The most distinctive feature of this site is a tryptophan displayed on a β-strand, with nonpolar residues on one side and basic residues toward the edges. The strand belongs to the target, the N-terminal bifunctional DNA primase/polymerase domain from Amycolatopsis tolypomycina. The binder was a 63-residue, three-helix minibinder. Nothing described here was measured in a laboratory: the structures are models, and every effect on binding is a prediction.

Target sequence: MRGPALKPSRGNLAMPIAASRHRTESLLDAAVAYAELGWPVLPGPVCDGLASWHPVTVEPLGCCEPTADDEQATTDLTVIAEWWALYPRIILTAVGELFDVLRVPTPAASQITGLMSLPVGPVALAADGVRFFIERGAALAPELTKVHGVELLRPGGLTPLPPSRVKPGVVSWWISPTATKGRLGDAVRIQAALIEFMRAGTHARTTNPGRRDGEPVGRA
Starting binder sequence: MSTYQEYLKLSDEFNSLMAKIYDSDDGADAELIKQAMAIHDRYFEVTVEYVSNPNWAKLEEEA

Computed backbone of the complex, before any changes:
């Protein structure tokens, strides 16, 4: 055995401390930048892209589980500096207070071109799809409610922000909120464009009229 | 150039153009939109490749 009872997924005592500090500093810098835009943040678990765990107890956690005692997201820079002082924790933000989030399956590049003509706001990419950060008060258009992989995230829910590592992979900005100066997407126009993409692609993707999962257990 | 290095380059270029578009009164500056469109397809492709790459830790370290 290679020393104290460390978990197998954490490595050993020889692990480079400088690499961990650099990642933590990058996450802190991003969290501060989000707070300066008025975006509230909350720390999640430590994540290496494959597994996620509580920074102190090393208990396995889901990527969107908060790890602060006070589960309220904040823009308070003193609190944020404390939260990211030691551990490279996922940066979470709360949906529904400042913005809503619409998640969709990743479209082809040619389909996303139509979005260049309208103010889409910040757009994040991850392995599980594309997230549009949109003005609050949107309702999911009826045409989209039956589409697999399309979800208007629930108010009060948490979603990770770049440059956080998540299971699997990483979250990254396609269009950053810094570039948009925090301006959010037009939910109606974005959804209209997405519906047009579906109509253009319906002949290639639809195998039956009710192509939905049909089962509401979990949102996988 | 690695996919991550190409992502960083295109991200900077595209988001600089977006920042200028968002600073304008109406955001409809046709020349800025034309410049953004010229790099848009490749930028989106490299971003998708980066976020989906199972070796993303190596890609970040090369930066």
């Amino acid at each position: 055995m290679r020393g104290p009872a460390l978990k197998p997924s954490r490595g050993n005592l020889a692990m480079p401390i400088a690499a961990s500090r650099h990642r933590t500093e990058s996450l802190l810098d991003a969290a501060v930048a989000y707070a300066e835009l008025g975006w509230p943040v909350l720390p999640g678990p430590v994540c290496d892209g494959l597994a996620s765990w509580h920074p102190v107890t090393v208990e396995p956690l889901g990527c969107c589980e908060p790890t602060a005692d006070d589960e309220q997201a904040t823009t308070d820079l003193t609190v944020i500096a404390e939260w990211w002082a030691l551990y490279p924790r996922i940066i979470l933000t709360a949906v529904g207070e400042l913005f809503d989030v619409l998640r969709v399956p990743t479209p082809a590049a040619s389909q996303i071109t139509g979005l260049m003509s309208l103010p889409v706001g910040p757009v994040a990419l991850a392995a599980d799809g594309v997230r549009f950060f949109i003005e609050r008060g949107a309702a999911l258009a009826p045409e989209l409610t039956k589409v697999h992989g399309v979800e208007l995230l629930r108010p009060g829910g948490l979603t990770p922000l770049p440059p956080s590592r998540v299971k699997p992979g990483v979250v990254s900005w396609w269009i950053s909120p810094t570039a948009t100066k925090g301006r959010l997407g037009d939910a109606v126009r974005i959804q209209a464009a997405l519906i047009e993409f579906m109509r253009a692609g319906t002949h290639a993707r639809t195998t039956n009229p009710g192509r939905r999962d049909g089962e509401p257990v979990g949102r996988a | 150039m690695s996919t991550y290095q190409e992502y960083l380059k295109l991200s900077d270029e595209f988001n600089s153009l977006m920042a200028k578009i968002y600073d304008s009164d109406d955001g409809a500056d046709a020349e800025l939109i034309k410049q953004a469109m010229a790099i848009h397809d490749r930028y989106f492709e490299v971003t998708v490749e980066y976020v989906s790459n199972p070796n993303w830790a190596k890609l970040e370290e090369e930066a």

The tryptophan is target Trp174. In the starting model, binder helices 1 and 2 lay across it and its neighbors. Binder Phe14 covered target Met116 and Ile175, while binder Asn15 hydrogen-bonded to the target backbone at Trp174 and Ser176. From helix 2, binder Tyr43 and Phe44 rested against Trp174. Helix 3 sat near target Arg165. Each step below was compared with the baseline, the best design up to that point, and substitutions were carried forward only when the prediction improved.

The first step tested N15V, which was expected to lower affinity for the target by a wide margin. Asn15, on helix 1, had hydrogen-bonded to the target backbone at Trp174 and Ser176 and rested on target Ala179. Val15 kept only marginal contact with Ser176 and Ala179. A nonpolar side chain cannot replace those hydrogen bonds, which probably explains much of the loss. The baseline stayed as it was.

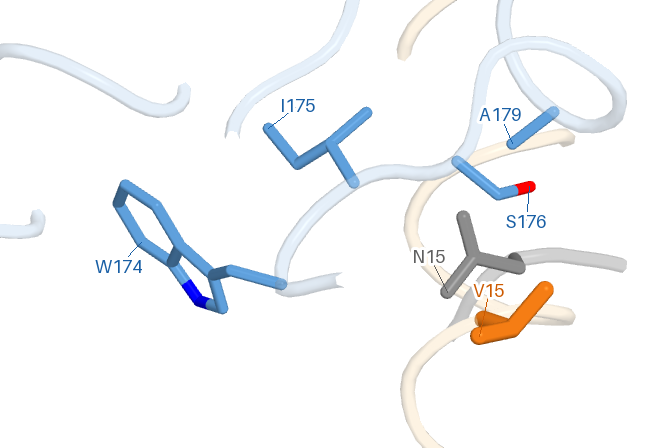
Close-up of N15V, with the old side chain in gray, the new one in orange, and target residues Trp174, Ile175, Ser176 and Ala179 in blue. These views use one predicted model apiece and draw its polar contacts as dashes; the description keeps to bonds found in a majority of the models.

The next step combined A19S/A57D. Model output for the pair: improved binding to the target. On helix 1, Ala19 had only touched target Ala179; Ser19 kept that contact and added hydrogen bonds to target Lys181 from both its side chain and its backbone. On helix 3, Ala57 had sat loosely near target Arg165, and Asp57 formed a salt bridge with it. Opposite charges offer a plausible reason for part of the gain, but the two substitutions were not separated. Both were carried forward.

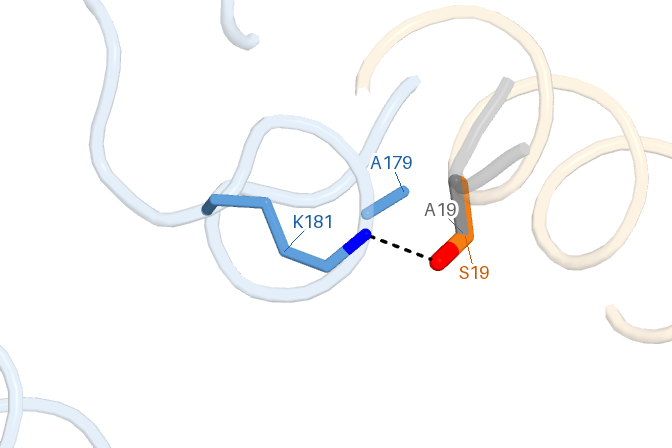
Close-up of A19S beside target residues Ala179 and Lys181.

Then came S11K/W56P. Assuming the binder acquired both, its complex with the target was predicted to be more stable. Lys11, on helix 1, made only slight contact with target Ser172 and Trp173, where Ser11 had made none that lasted. On helix 3, Trp56 had lain against target Arg23 and Arg165, and the smaller Pro56 kept only Arg165. The contacts do not account for the improvement, nor do they show which substitution mattered. Both entered the baseline.

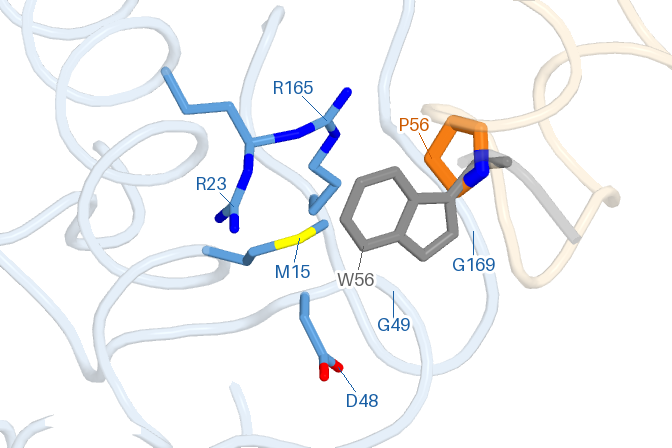
Close-up of W56P, with target residues Met15, Arg23, Asp48, Gly49, Arg165 and Gly169.

The following step returned to position 19. Once S19V was in the sequence, predicted affinity was lower. Val19 still rested on target Ala179, but both hydrogen bonds to target Lys181 were gone. Valine's side chain is bulkier than serine's and nonpolar, which may have suited this spot poorly. Ser19 was retained.

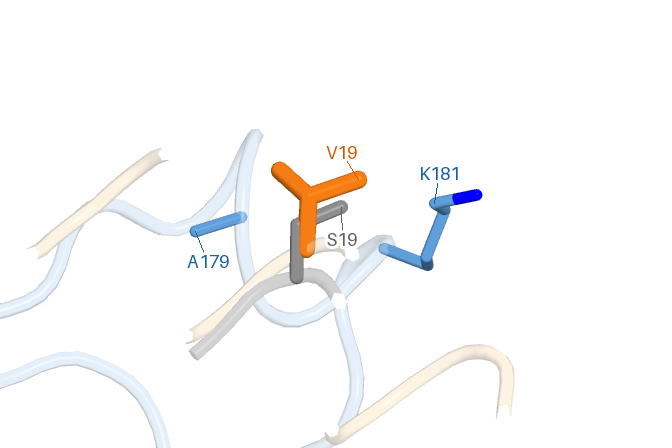
Close-up of S19V beside target residues Ala179 and Lys181.

Next, F14P/S19D was tried. Judged against the baseline, the variant's predicted hold on the target was looser. Phe14 had covered target Met116, Trp174 and Ile175; Pro14 reached none of them. Asp19 made only light contact with target Thr178, Ala179 and Lys181, and binder Asn15 lost its hydrogen bonds to the target backbone. The loss of a large aromatic side chain from a nonpolar patch is a likely contributor, though the pair cannot be untangled. Neither substitution was kept.

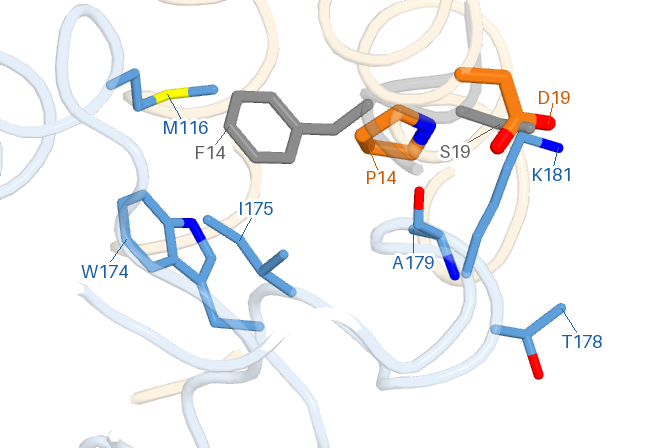
Close-up of F14P/S19D, with target residues Met116, Trp174, Ile175, Thr178, Ala179 and Lys181.

The next step changed helix 2 alone. With M37D, the binder was predicted to hold the target more firmly. Met37 had rested on target Thr113 and Met116, whereas Asp37 only grazed Gly114 and Met116. Elsewhere, binder His40 gained a hydrogen bond to the backbone of target Gly114, and binder Tyr22 and Ile33 gained contacts with Pro119 and Met116. Those gains may have helped, but the contacts at position 37 itself do not explain the result. M37D joined the baseline.

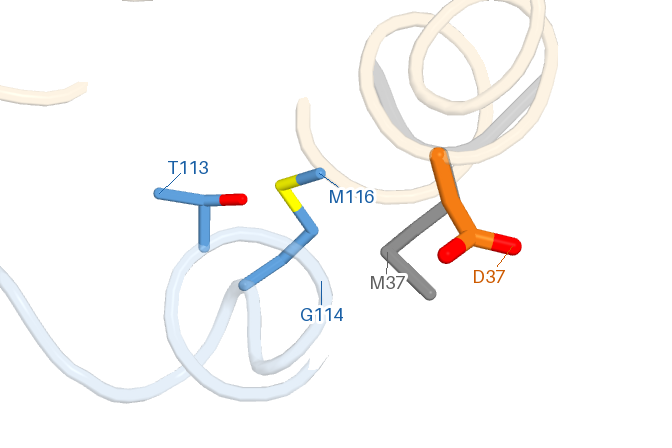
Close-up of M37D beside target residues Thr113, Gly114 and Met116.

Another pair, F14N/S19T, was expected to lower affinity for the target substantially. Asn14 gave up the nonpolar contacts of Phe14 for a hydrogen bond to the backbone of target Trp174. Thr19 came only lightly near target Ala179 and Lys181, without serine's hydrogen bonds. Binder Asn15 again lost its backbone hydrogen bonds. A small polar side chain probably covers this nonpolar patch poorly, but the share due to each substitution is unknown. The baseline was unchanged.

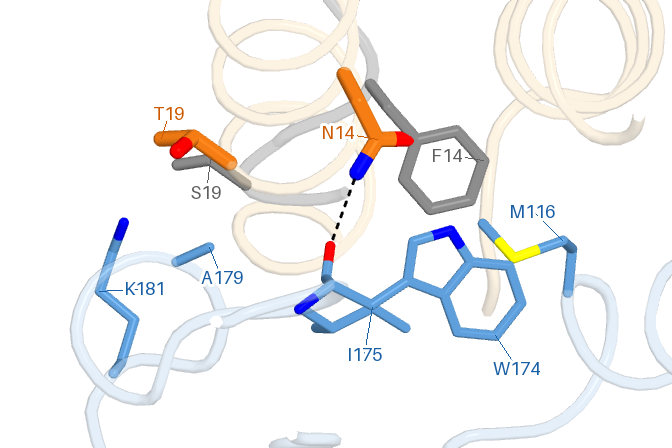
Close-up of F14N/S19T, with target residues Met116, Trp174, Ile175, Ala179 and Lys181.

Position 15 was then revisited by itself. Model output for N15D: severely impaired binding to the target. Asp15 is close to asparagine in size, yet it made only weak contact with target Trp174, Ser176 and Ala179, and the backbone hydrogen bonds disappeared. Swapping a neutral amide for a negative charge is the likely cause. Asn15 stayed.

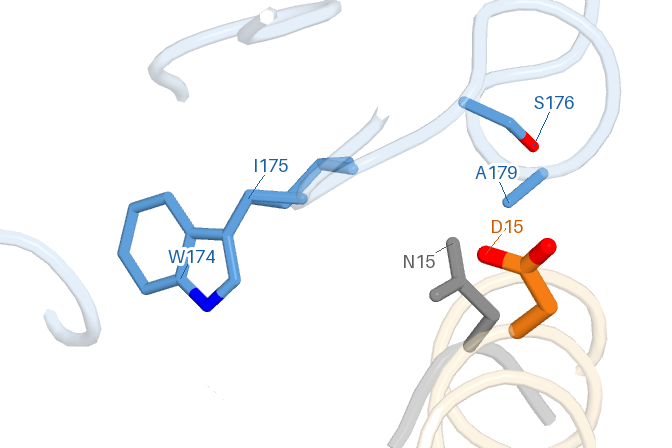
Close-up of N15D, with target residues Trp174, Ile175, Ser176 and Ala179.

The next step tested D23N/I33Y. Assuming the binder acquired the pair, its complex with the target was predicted to be about as stable as before. On helix 1, Asp23 had formed a salt bridge with target Lys181; the neutral Asn23 still lay against that lysine. On helix 2, Tyr33 kept Ile33's contact with target Met116. The salt bridge may therefore contribute little, although one substitution could have masked the other. Neither was carried forward.

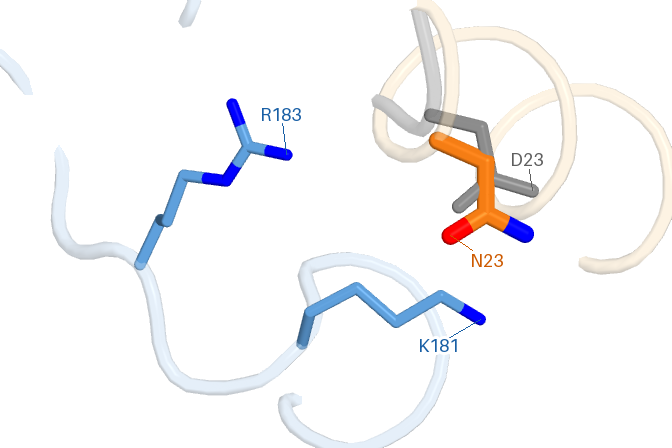
Close-up of D23N beside target residues Lys181 and Arg183.

Then S19D/D23Y moved the negative charge along helix 1. Once both were in the sequence, predicted affinity was much lower. Asp19 formed a salt bridge with target Lys181 and still touched Ala179, while Tyr23 lay against the same lysine without a charge of its own. Binder Tyr22 also lost contact with target Pro119. A salt bridge to Lys181 evidently did not rescue the model, and the contacts leave the size of the drop unexplained. The baseline held.

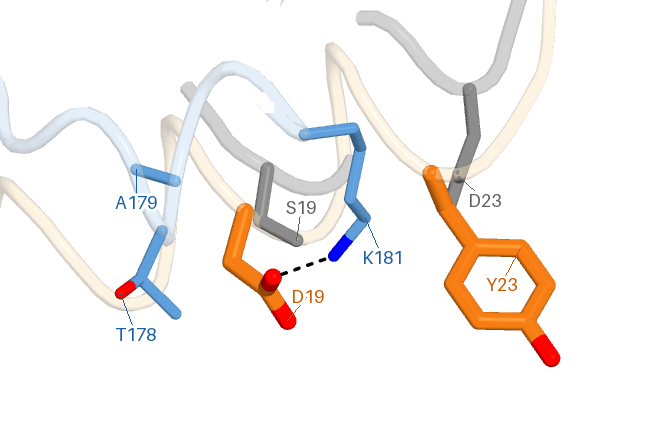
Close-up of S19D/D23Y, with target residues Thr178, Ala179 and Lys181.

A milder pair, S19A/D25E, followed. Judged against the baseline, the variant's predicted hold on the target was neither clearly firmer nor looser. Ala19 kept the contact with target Ala179 and the backbone hydrogen bond to Lys181, losing only the side-chain one. Glu25, in a loop, came slightly near target Arg183, which Asp25 had not reached. The serine hydroxyl may thus matter less than a small side chain, unless D25E compensated. The pair was not adopted.

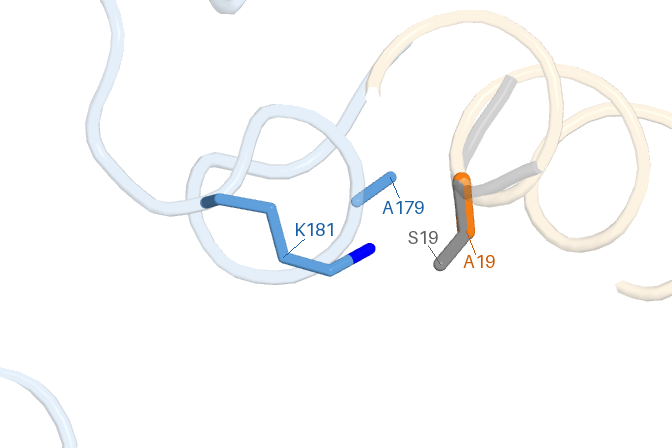
Close-up of S19A beside target residues Ala179 and Lys181.

The next step joined F14D/Y50N. With these substitutions, the binder was predicted to hold the target far less firmly. Asp14 made only faint contact with target Trp174 and Ile175. On helix 2, Tyr50 had rested on target Val170 and Ser172; Asn50 kept just a hydrogen bond to Ser172. A charge placed against a nonpolar patch is a probable liability, though Y50N may have added to the loss. Both were dropped.

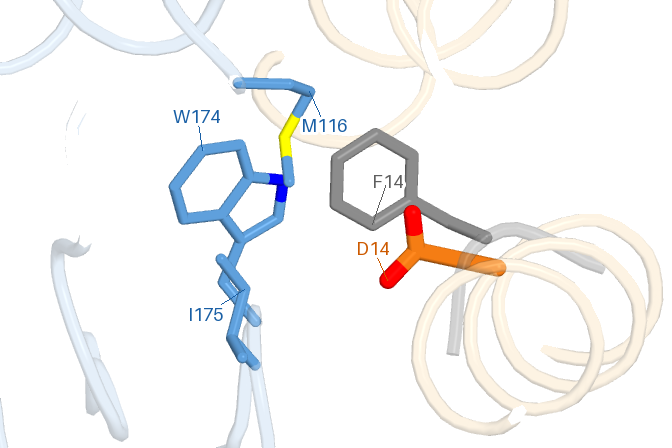
Close-up of F14D, with target residues Met116, Trp174 and Ile175.

On helix 1, M18F/Y22E was expected to lower affinity for the target greatly. Phe18 kept Met18's contact with target Ile175 and added Ala179 and Thr180. Tyr22 had touched Pro119, Thr180 and Arg183 and hydrogen-bonded to the target backbone at Val120 and Gly121; Glu22 had only a salt bridge with Arg183. One ionic contact probably did not replace tyrosine's broader set, but M18F was not tested separately. The baseline remained.

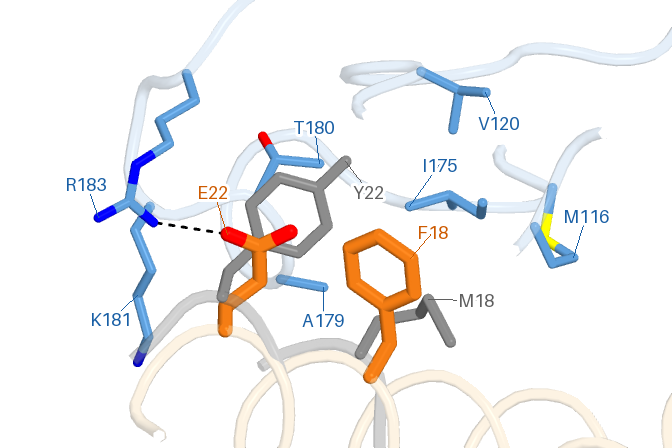
Close-up of M18F/Y22E, with target residues Met116, Val120, Ile175, Ala179, Thr180, Lys181 and Arg183.

Next came Y22L/V51L. Model output for the pair: strongly impaired binding to the target. Leu22 kept contact with target Thr180 and a backbone hydrogen bond to Arg183, but lost Pro119 and the hydrogen bonds to Val120 and Gly121. On helix 2, Leu51 still covered target Leu125, Ala126 and Val170, but lost Ser172 and a backbone-to-backbone hydrogen bond with Val170. Leucine lacks tyrosine's hydroxyl, a likely factor at position 22. Neither substitution was kept.

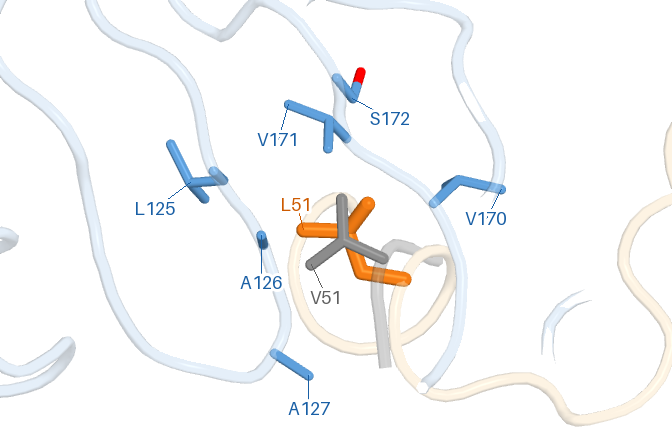
Close-up of V51L, with target residues Leu125, Ala126, Ala127, Val170, Val171 and Ser172.

Helix 2 was then changed by D37A/Y43E. Assuming the binder acquired both, its complex with the target was predicted to be much less stable. Ala37 touched target Thr113 and Met116 only slightly, much as Asp37 had done with Gly114 and Met116. Tyr43 had lain against target Trp174 and hydrogen-bonded to its backbone; Glu43 kept only a hydrogen bond to its side chain. Losing an aromatic partner for tryptophan is a plausible reason, though not an isolated one. The baseline stood.

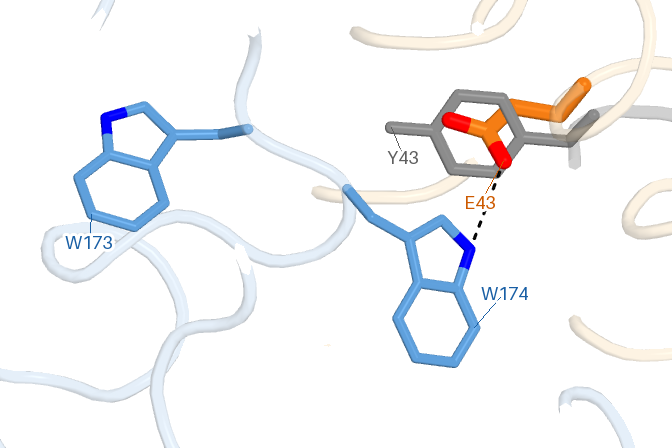
Close-up of Y43E beside target residues Trp173 and Trp174.

Position 14 came up again in F14L/S52L. Once both were in the sequence, predicted affinity was essentially unchanged. Leu14 kept contact with target Trp174 but not Met116 or Ile175, and binder Asn15 kept its backbone hydrogen bonds. On helix 2, Leu52 settled on target Ala127, which Ser52 had only approached. Leucine is still nonpolar, which may be why it was tolerated, unless S52L offset a loss. The pair was not carried forward.

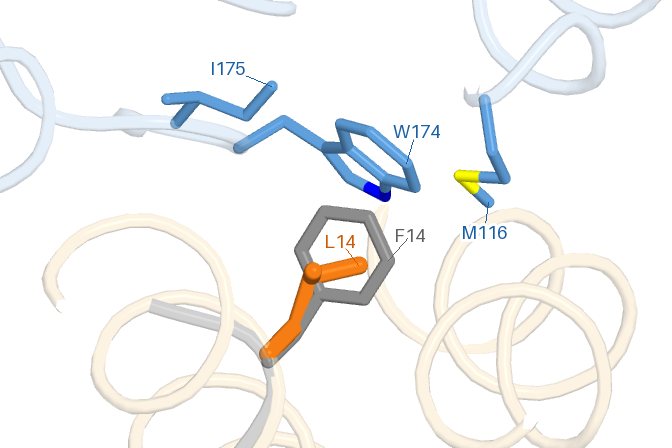
Close-up of F14L, with target residues Met116, Trp174 and Ile175.

The next step was E62Q, on helix 3. Judged against the baseline, the variant's predicted hold on the target was neither firmer nor looser. Neither Glu62 nor Gln62 made lasting contact with the target, so removing the charge had little to act on. Glu62 was retained.

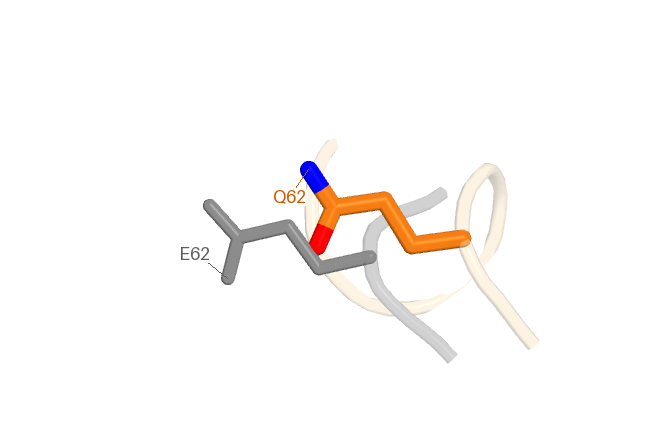
Close-up of E62Q, with no target residue near enough to be drawn.

The overall best was therefore the baseline set by M37D, which carried S11K/A19S/M37D/W56P/A57D relative to the start and was predicted to bind far better than it.

Final binder sequence: MSTYQEYLKLKDEFNSLMSKIYDSDDGADAELIKQADAIHDRYFEVTVEYVSNPNPDKLEEEA

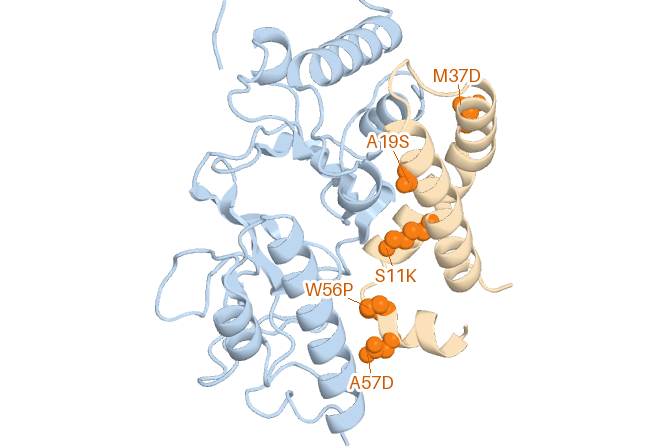
The whole final complex, with the target in pale blue, the binder in pale orange, and side chains that differ from the start as orange spheres.

The predictions favored a binder that covers Trp174 and its nonpolar neighbors while hydrogen-bonding to the strand backbone. The clearest requirement was asparagine at binder position 15, since valine and aspartate each failed alone. Position 14 appeared to want a large nonpolar side chain: phenylalanine served, leucine seemed tolerable, and proline, asparagine and aspartate all appeared in weaker pairs. Position 19 favored a small residue, serine or perhaps alanine, with valine the one clear misfit. Tyrosines at 22, 43 and 50 and valine at 51 are best kept, though their replacements were tested only in pairs. Aspartate suited position 37 better than methionine, and aspartate at 57, facing Arg165, came with a gain shared with A19S. An added salt bridge to Lys181 or Arg183 was no substitute for lost contacts, and position 62 looked free to vary.